# Substitutions in an antibody Fv against an I42 family protease inhibitor

An isoleucine on one of the target's strands marks this site, offering both a backbone for hydrogen bonding and a branched side chain for packing. The target is a protease inhibitor I42 family protein from a Sphingobacteriaceae bacterium. All structures and binding outcomes here are computed predictions, not measurements.

Target sequence: MKNLFFIVALFLASCSYQTIKVNDAQPCKVKLNKKFRINLPEDHRTGYTWQLNDEYDKSLLDRMNTVWEGNDNGVYFYFTAVKPGITILNFTSRNYNDINSIKEITIKVSED

Starting Fv: VH: QVQLQQPGAELVQPGTSVRLSCKASGYSFNLYFIHWVKQRPGQGLEWIGEIVSMFDHINYNEKFKTKATLTVDKSSSTAYMQLSSLTSEDSAVYYCTRRALSTFALDYWGQGTLVTVSA VL: DIQMTQSPASLSASVGETVTITCRASGNVDLLLAWYQQKQGKSPQLLVYNANILADGVPSRFSGSESGTQYSLKINSLQPEDFGSYYCQHSLRGGTTFGSGTKLELK

In silico complex, binder last:
Amino acid sequence: MKNLFFIVALFLASCSYQTIKVNDAQPCKVKLNKKFRINLPEDHRTGYTWQLNDEYDKSLLDRMNTVWEGNDNGVYFYFTAVKPGITILNFTSRNYNDINSIKEITIKVSED
Amino acid sequence: QVQLQQPGAELVQPGTSVRLSCKASGYSFNLYFIHWVKQRPGQGLEWIGEIVSMFDHINYNEKFKTKATLTVDKSSSTAYMQLSSLTSEDSAVYYCTRRALSTFALDYWGQGTLVTVSA
Amino acid sequence: DIQMTQSPASLSASVGETVTITCRASGNVDLLLAWYQQKQGKSPQLLVYNANILADGVPSRFSGSESGTQYSLKINSLQPEDFGSYYCQHSLRGGTTFGSGTKLELK
Repeated sequence: MKNLFFIVALFLASCSYQTIKVNDAQPCKVKLNKKFRINLPEDHRTGYTWQLNDEYDKSLLDRMNTVWEGNDNGVYFYFTAVKPGITILNFTSRNYNDINSIKEITIKVSED
Repeated sequence: QVQLQQPGAELVQPGTSVRLSCKASGYSFNLYFIHWVKQRPGQGLEWIGEIVSMFDHINYNEKFKTKATLTVDKSSSTAYMQLSSLTSEDSAVYYCTRRALSTFALDYWGQGTLVTVSA
Repeated sequence: DIQMTQSPASLSASVGETVTITCRASGNVDLLLAWYQQKQGKSPQLLVYNANILADGVPSRFSGSESGTQYSLKINSLQPEDFGSYYCQHSLRGGTTFGSGTKLELK
């Protein structure tokens, strides 16, 4: 008598944001009407925090919330892509008027 | 009103070096890349390199890596380009120009410095 | 290592005519293309960025467009101040390439 074990594979649909990091290949491509997030390293013990310069093309991207996930995970900037096009997201690491870093992420919004 | 101010001309000897200046005003200098562009008489535009006030954000056209050295002085809002070992091939107008924050476009240009290497 | 092939090298036209200048990329540039005007003895000035967006203050008779890897600058109803040289530019982080230029002369 042979005992057969059947493995039932459950497909779990997970909803997650596309996560973009500064070292990803650019332009970083996102799909119209999809949400995405930018992750930057941010350790609050240094006194520096990331700020998004508001000069990006706001007709392409709706800015959502910004969430700090602790010194090890850093900060997340959330967006919805709302119009096809291309823009640069420019971030500065600041302690008041003291800037110690600039990071740029080029976002291309494409139709499906 | 964004301005990039450059000296009009430099007359220099072959084999020497020259340092060209680009004084910025009317914007937050430390946030923007400055690009340098060469134009020989009657010829097109040639990209030399880019720099922002943080030194680790410097990129050069490979052709110019040993010819040009880009620096900035944050306290005076001034970008510099040094050209070394000058030859007649270096006789040109050299522009500084600012890159926009949200695009790669060069939105403001200096008047250019005419470098003449005497033969 | 994108190359930009600009044509024509020179072009003669009359005031009131419509002209088109082209720039062909050797590969995909993802709309990262700008157009500049340079009048004789002056600095270049930005006309168009991101392939088809006019810079502030640029007259609407200028327009940019793309088809595949070919990018075009169109000037409708030429004015006397439009004569000069035109350059396309592709740029991404760490690299910038200009086209060879087009000299637009009064016929």

Numbering runs sequentially along each chain, without an antibody scheme. Binder residues are labelled heavy or light; unlabelled residues are the target's. Each design is made from the parent, the best design so far.

At the start, heavy Ser102 in CDR-H3 pairs backbone to backbone with that isoleucine, Ile88, and hydrogen bonds to the Glu55 backbone. Heavy Arg99 forms a salt bridge with Glu104, while the light chain covers Ile86 and Pro27.

1. With heavy M54A in CDR-H2 and heavy F104R in CDR-H3, binding is expected to decrease relative to the parent. Heavy Met54 lies against Ile99 and Asn100, whereas alanine meets only Ile102. Heavy Arg104 keeps the phenylalanine's contact with Ile88 but loses Thr106, and the salt bridge from light Asp30 to Lys29 opens. Reduced nonpolar coverage at either position could be the cost. The parent stays.

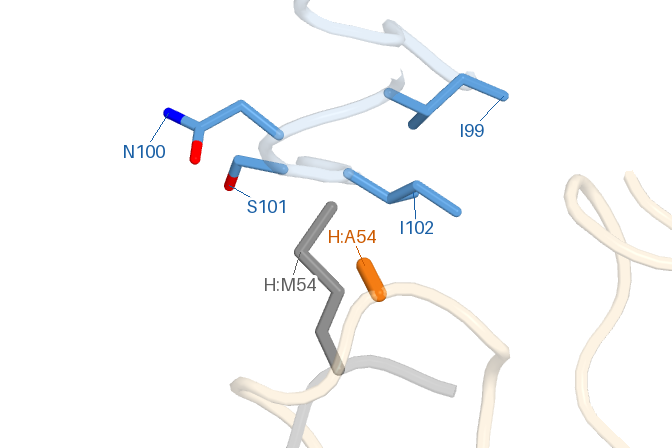
Heavy M54A, with the old side chain in gray, the new one in orange, and target Ile99, Asn100 and Ile102 in blue. The close-ups each come from a single predicted structure, whose polar contacts are dashed; the text goes by what most predictions agree on, which may be fewer bonds.

2. Following heavy L31E, L101M and S102A with light L32Q, the target is predicted to be bound less well. In CDR-H1, heavy Glu31 replaces a loosely placed leucine and forms a salt bridge with Arg94. Heavy Met101 extends from Glu55 to Asn53 and Asn90. Heavy Ala102 retains the Ile88 pairing and gains Tyr56 and Thr87, but has no hydroxyl for the Glu55 backbone. That loss, or polar light Gln32 against nonpolar Ile86, may outweigh the gains. Nothing is kept.

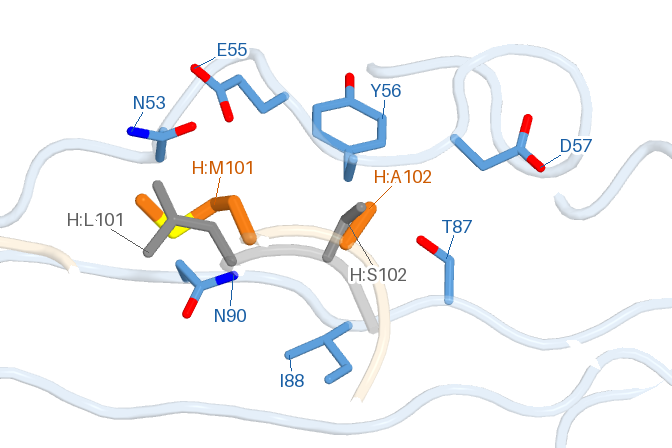
Heavy S102A and L101M beside target Asn53, Glu55, Tyr56, Ile88 and Asn90.

3. Heavy L101Y and S102Q give a modelled hold on the target that is far looser than the parent's. The original leucine and serine seat CDR-H3 against Glu55 and Ile88. Two larger side chains may not fit there, but the design cannot be placed reliably, so its contacts are unknown. It is set aside.

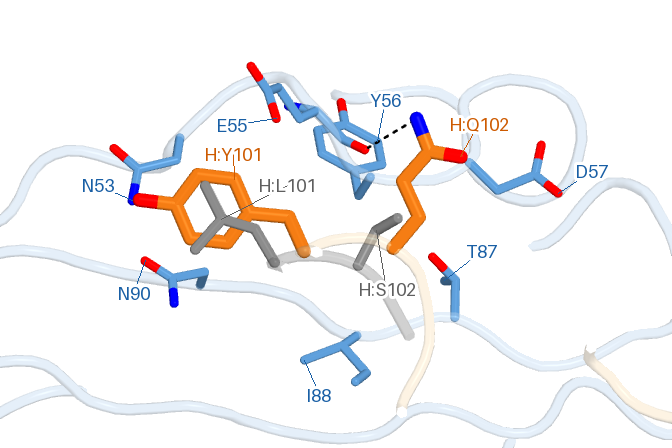
Heavy S102Q and L101Y shown with target Glu55, Tyr56, Ile88 and Asn90.

4. With heavy L31I and F104Q, predicted binding stays about where it is. Heavy Ile31 settles against Ile102, which the leucine only grazes. Heavy Gln104 still meets Ile88 but gives up Thr106. Either a small gain offsets a small loss, or neither contact matters much, and the aromatic ring appears dispensable in this pairing. The parent is unchanged.

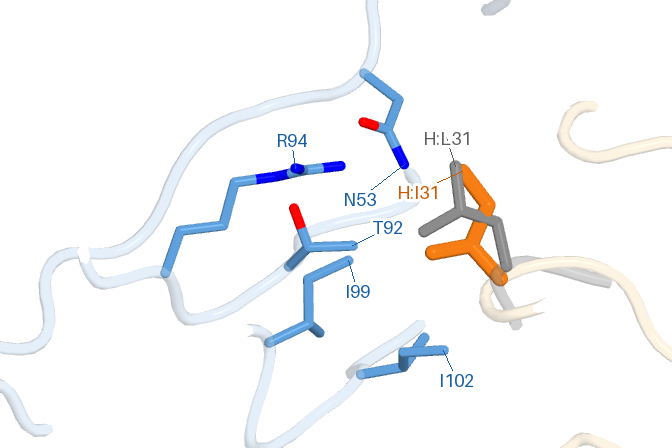
Heavy L31I among target Thr92, Arg94, Ile99 and Ile102.

5. Once heavy F33L and S102G are made, binding is expected to decrease sharply. Heavy residue 33, in CDR-H1, only skims Glu104 with either side chain. Heavy Gly102 keeps the Ile88 pairing and adds a backbone hydrogen bond to Asn90, but loses the bond to Glu55. Glycine may also make the loop more flexible and costlier to order, although an effect of the smaller heavy Leu33 cannot be excluded. Both are dropped.

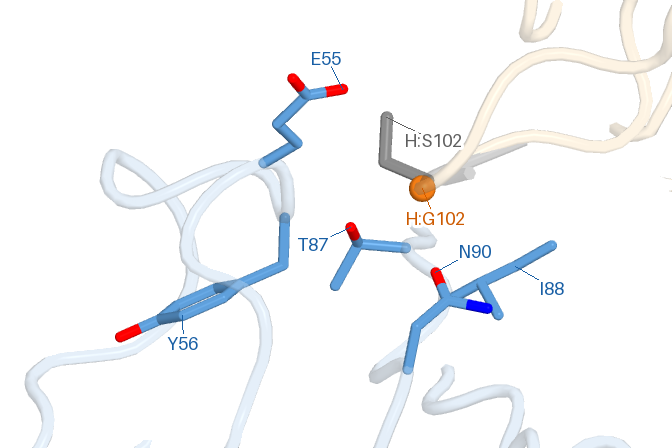
Heavy S102G next to target Glu55, Ile88 and Asn90.

6. Following heavy F33Y, L101Y and S102N with light L32W, the target is predicted to be bound worse than by the parent. Heavy Tyr33 remains marginal to Glu104, heavy Tyr101 adds Asn53 and Asn90, and heavy Asn102 preserves the serine's hydrogen bonds while reaching Tyr56. In CDR-L1, light Trp32 spreads from Ile86 across Thr87, Ile88 and Thr106. Apart from a lost salt bridge to Lys29, the contacts look richer and do not explain the result. The parent stands.

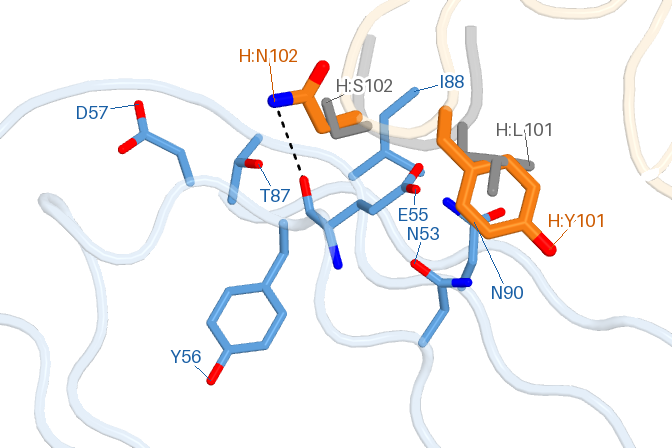
Heavy S102N and L101Y with target Asn53, Glu55, Tyr56, Ile88 and Asn90.

7. Light L92T and R93F, in CDR-L3, leave the computed hold neither clearly firmer nor looser. Light Thr92 gives up the leucine's contact with Pro27. Light Phe93 rests on Gln26 and Glu104, where the arginine has no lasting partner, and heavy Phe104 slips off Thr106. Packing seems to be redistributed without net benefit, and neither substitution is carried forward.

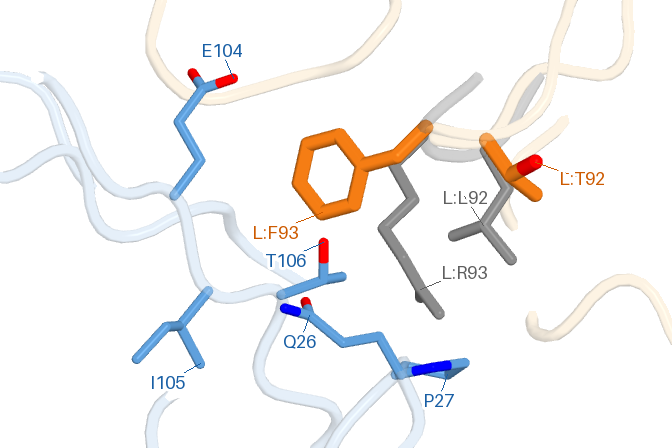
Light R93F and L92T near target Gln26, Pro27 and Glu104.

8. With heavy S102N and light N50Q, predicted binding goes down. Heavy Asn102 touches Glu55 and Tyr56, this time without the serine's hydrogen bonds. In CDR-L2, light Asn50 bonds to the Ile86 backbone, whereas glutamine, longer by a methylene, hardly meets that residue. Bonds to a backbone demand precise geometry, which this pair plausibly disturbs. The parent is retained.

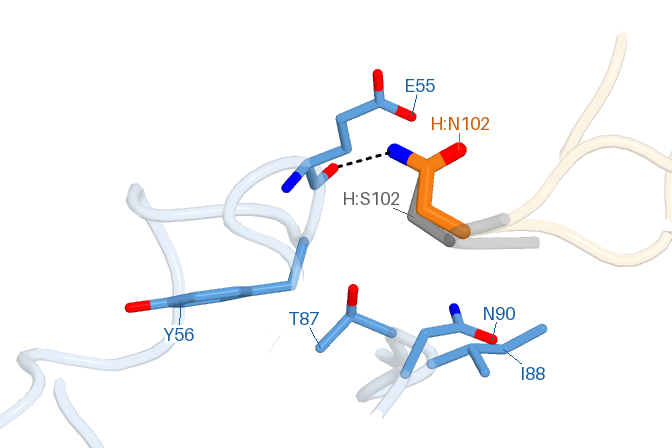
Heavy S102N beside target Glu55, Tyr56 and Ile88.

9. Once heavy L31M, R99S and F104N are combined with light N28D, binding is expected to fall far below the parent's. No dependable bound arrangement emerges. In the parent, heavy Leu31 and light Asn28 are peripheral, while heavy Arg99 pairs with Glu104 and heavy Phe104 covers Ile88 and Thr106. Serine cannot supply that salt bridge, making it a reasonable but unproven suspect. All four are discarded.

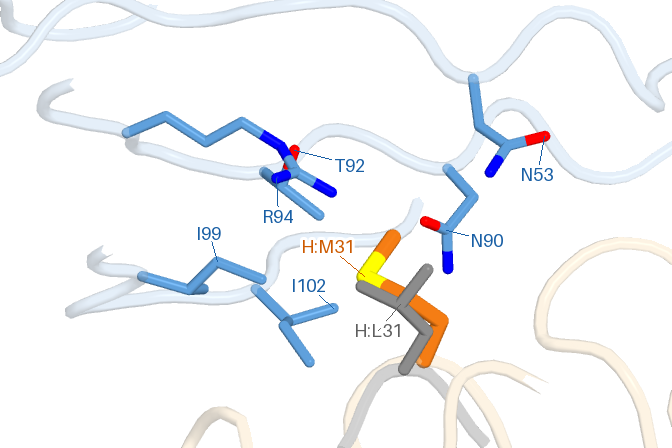
Heavy L31M, laid onto the parent's pose, with target Thr92, Arg94, Ile99 and Ile102.

10. Following heavy M54G and F55I with light L32F and L92D, the target is predicted to be bound better. Heavy Gly54 largely abandons Ile99 and Asn100, but heavy Ile55 lies against Ser101 and Ile102, where the phenylalanine makes no stable contact. Light Phe32 extends the leucine's coverage of Ile86 to Ile88 and Thr106. Light Asp92 leaves Pro27, and light Asp30 loses its Lys29 salt bridge and Lys108 packing. Better coverage of the strand isoleucines probably outweighs these losses, though no single substitution can be credited. This design becomes the parent.

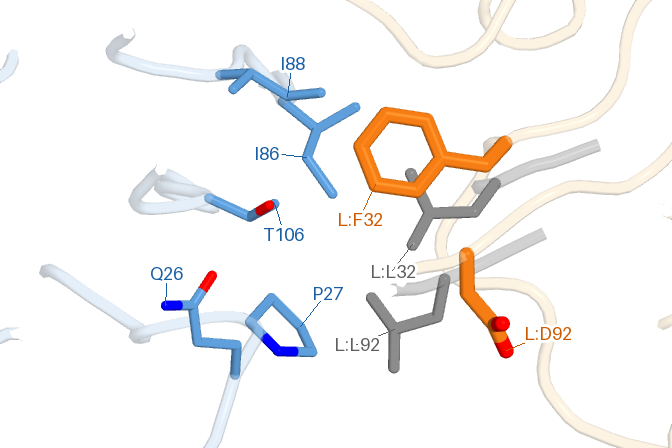
Light L32F and L92D with target Pro27, Ile86, Ile88 and Thr106.

11. Heavy L101K and S102R make the modelled hold far looser than the new parent's. In that parent, heavy Leu101 meets Asn53, Glu55 and Asn90, and heavy Ser102 also touches Tyr56. Lysine and arginine preserve the existing contacts and add a backbone bond to Asn90, yet neither forms a salt bridge with Glu55. The contacts do not account for the drop; crowding long, charged side chains into the interface might. Neither is kept.

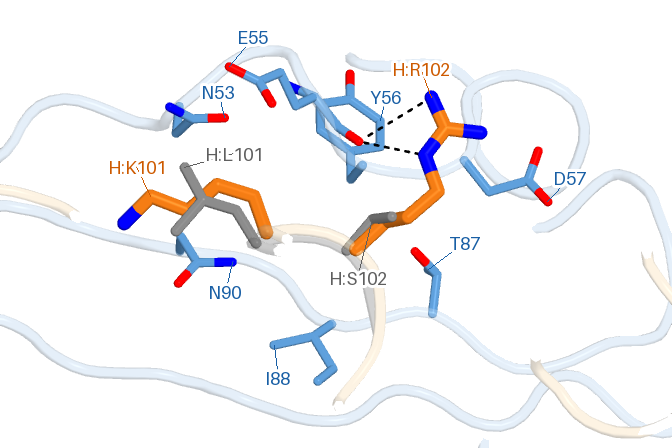
Heavy S102R and L101K near target Asn53, Glu55, Tyr56, Ile88 and Asn90.

12. With heavy Y32I, L101P and S102F plus light F32R, computed binding goes down. Heavy Ile32 cannot make the tyrosine's hydrogen bond to Glu55, and heavy Phe102 loses the bond to that residue's backbone while still pairing with Ile88. Heavy Pro101 bonds to Asn90 through its backbone but packs only against Glu55. Light Arg32 retains just Ile86. Weaker anchoring at Glu55 and thinner strand coverage are both likely contributors. The parent stays.

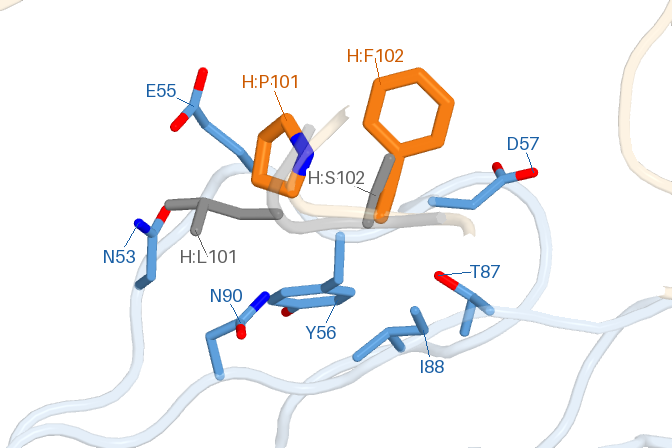
Heavy S102F and L101P alongside target Glu55, Tyr56, Ile88 and Asn90.

13. Once heavy R99L, L101F and T103N are joined by light F32R, binding is expected to decrease greatly. The design has no trustworthy placement, so only the old contacts can be read. Heavy Thr103 merely brushes Ile88, but heavy Arg99, heavy Leu101 and light Phe32 all engage the target directly. As in design 9, removing the charge opposite Glu104 may matter, though again it is not isolated. Nothing carries forward.

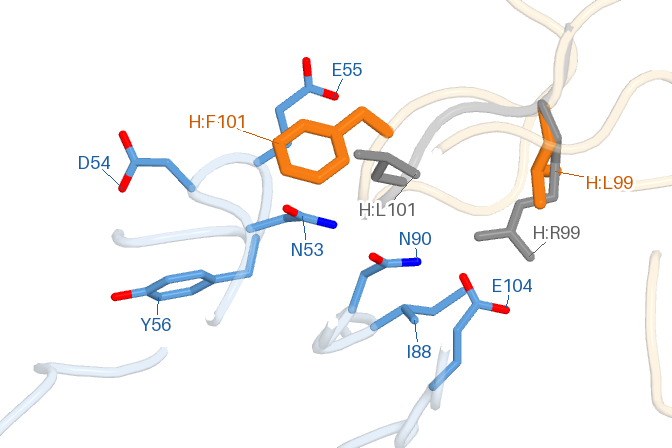
Heavy L101F and R99L, laid onto the parent's pose, with target Asn53, Glu55, Asn90 and Glu104.

14. Following heavy L31V and F33Y, the target is predicted to be bound better than by the parent. Heavy Val31 sits against Thr92, which the leucine only skirts, while heavy Tyr33 stays at the fringe of Glu104. A compact, branched side chain may suit this strand surface, but the tyrosine could also help by supporting neighbouring loops. Both substitutions enter the parent.

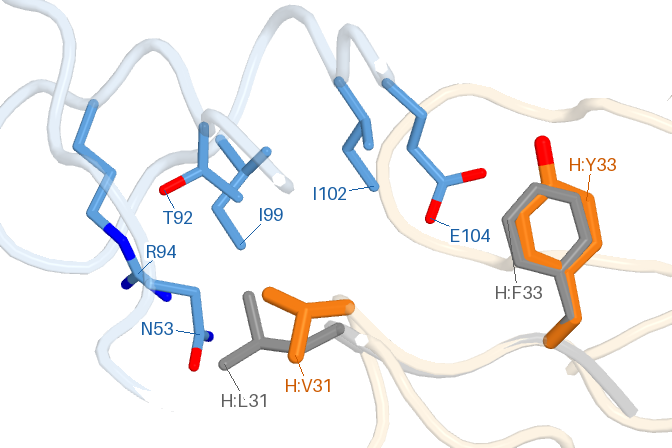
Heavy L31V and F33Y with target Thr92, Arg94, Ile102 and Glu104.

15. Heavy N30D and light S91G give a firmer predicted hold. Heavy Asn30, in CDR-H1, scarcely reaches Ile99 and Ile102; the similarly sized aspartate forms a salt bridge with Arg94 and rests on Ile99. Light residue 91 has no consistent target contact before or after, and light Arg93 loses a bond it makes in the parent to the Glu104 backbone. The new charge pair is the likeliest explanation, although the glycine may act indirectly. Both are kept.

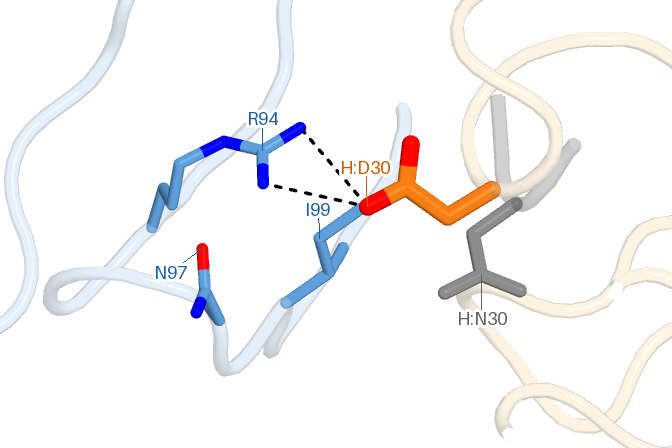
Heavy N30D beside target Arg94, Asn97 and Ile99.

Design 15 is the best overall and is predicted to bind far better than the start. It carries heavy N30D, L31V, F33Y, M54G and F55I with light L32F, S91G and L92D. Its interface is modelled with confidence, although heavy Asp107 lies close to the like-charged Glu55.

Final Fv: VH: QVQLQQPGAELVQPGTSVRLSCKASGYSFDVYYIHWVKQRPGQGLEWIGEIVSGIDHINYNEKFKTKATLTVDKSSSTAYMQLSSLTSEDSAVYYCTRRALSTFALDYWGQGTLVTVSA VL: DIQMTQSPASLSASVGETVTITCRASGNVDLFLAWYQQKQGKSPQLLVYNANILADGVPSRFSGSESGTQYSLKINSLQPEDFGSYYCQHGDRGGTTFGSGTKLELK

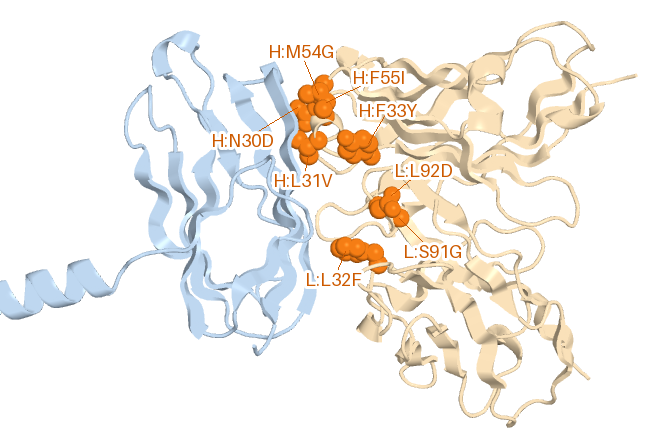
The whole final complex, with the target in pale blue, the binder in pale orange, and side chains that differ from the start as orange spheres.

The predictions favor a CDR-H3 with a positive heavy Arg99 opposite Glu104, an aliphatic heavy Leu101 across Asn53, Glu55 and Asn90, and a small heavy Ser102 paired with the Ile88 backbone. Heavy Tyr32 and light Asn50 supply flanking hydrogen bonds to Glu55 and the Ile86 backbone. Around this core, they favor nonpolar coverage of the strands, with light Phe32 over Ile86, Ile88 and Thr106, heavy Ile55 on Ile102 and heavy Val31 on Thr92, plus an acidic heavy Asp30 beside Arg94.

They disfavor designs that remove heavy Arg99, replace heavy Leu101 or heavy Ser102, or put glutamine or arginine at light position 32, even when new contacts appear. Every substitution comes with others, so these preferences are inferred from combinations. Together they point to preserving the centre of CDR-H3 and refining shape and charge in the loops around it.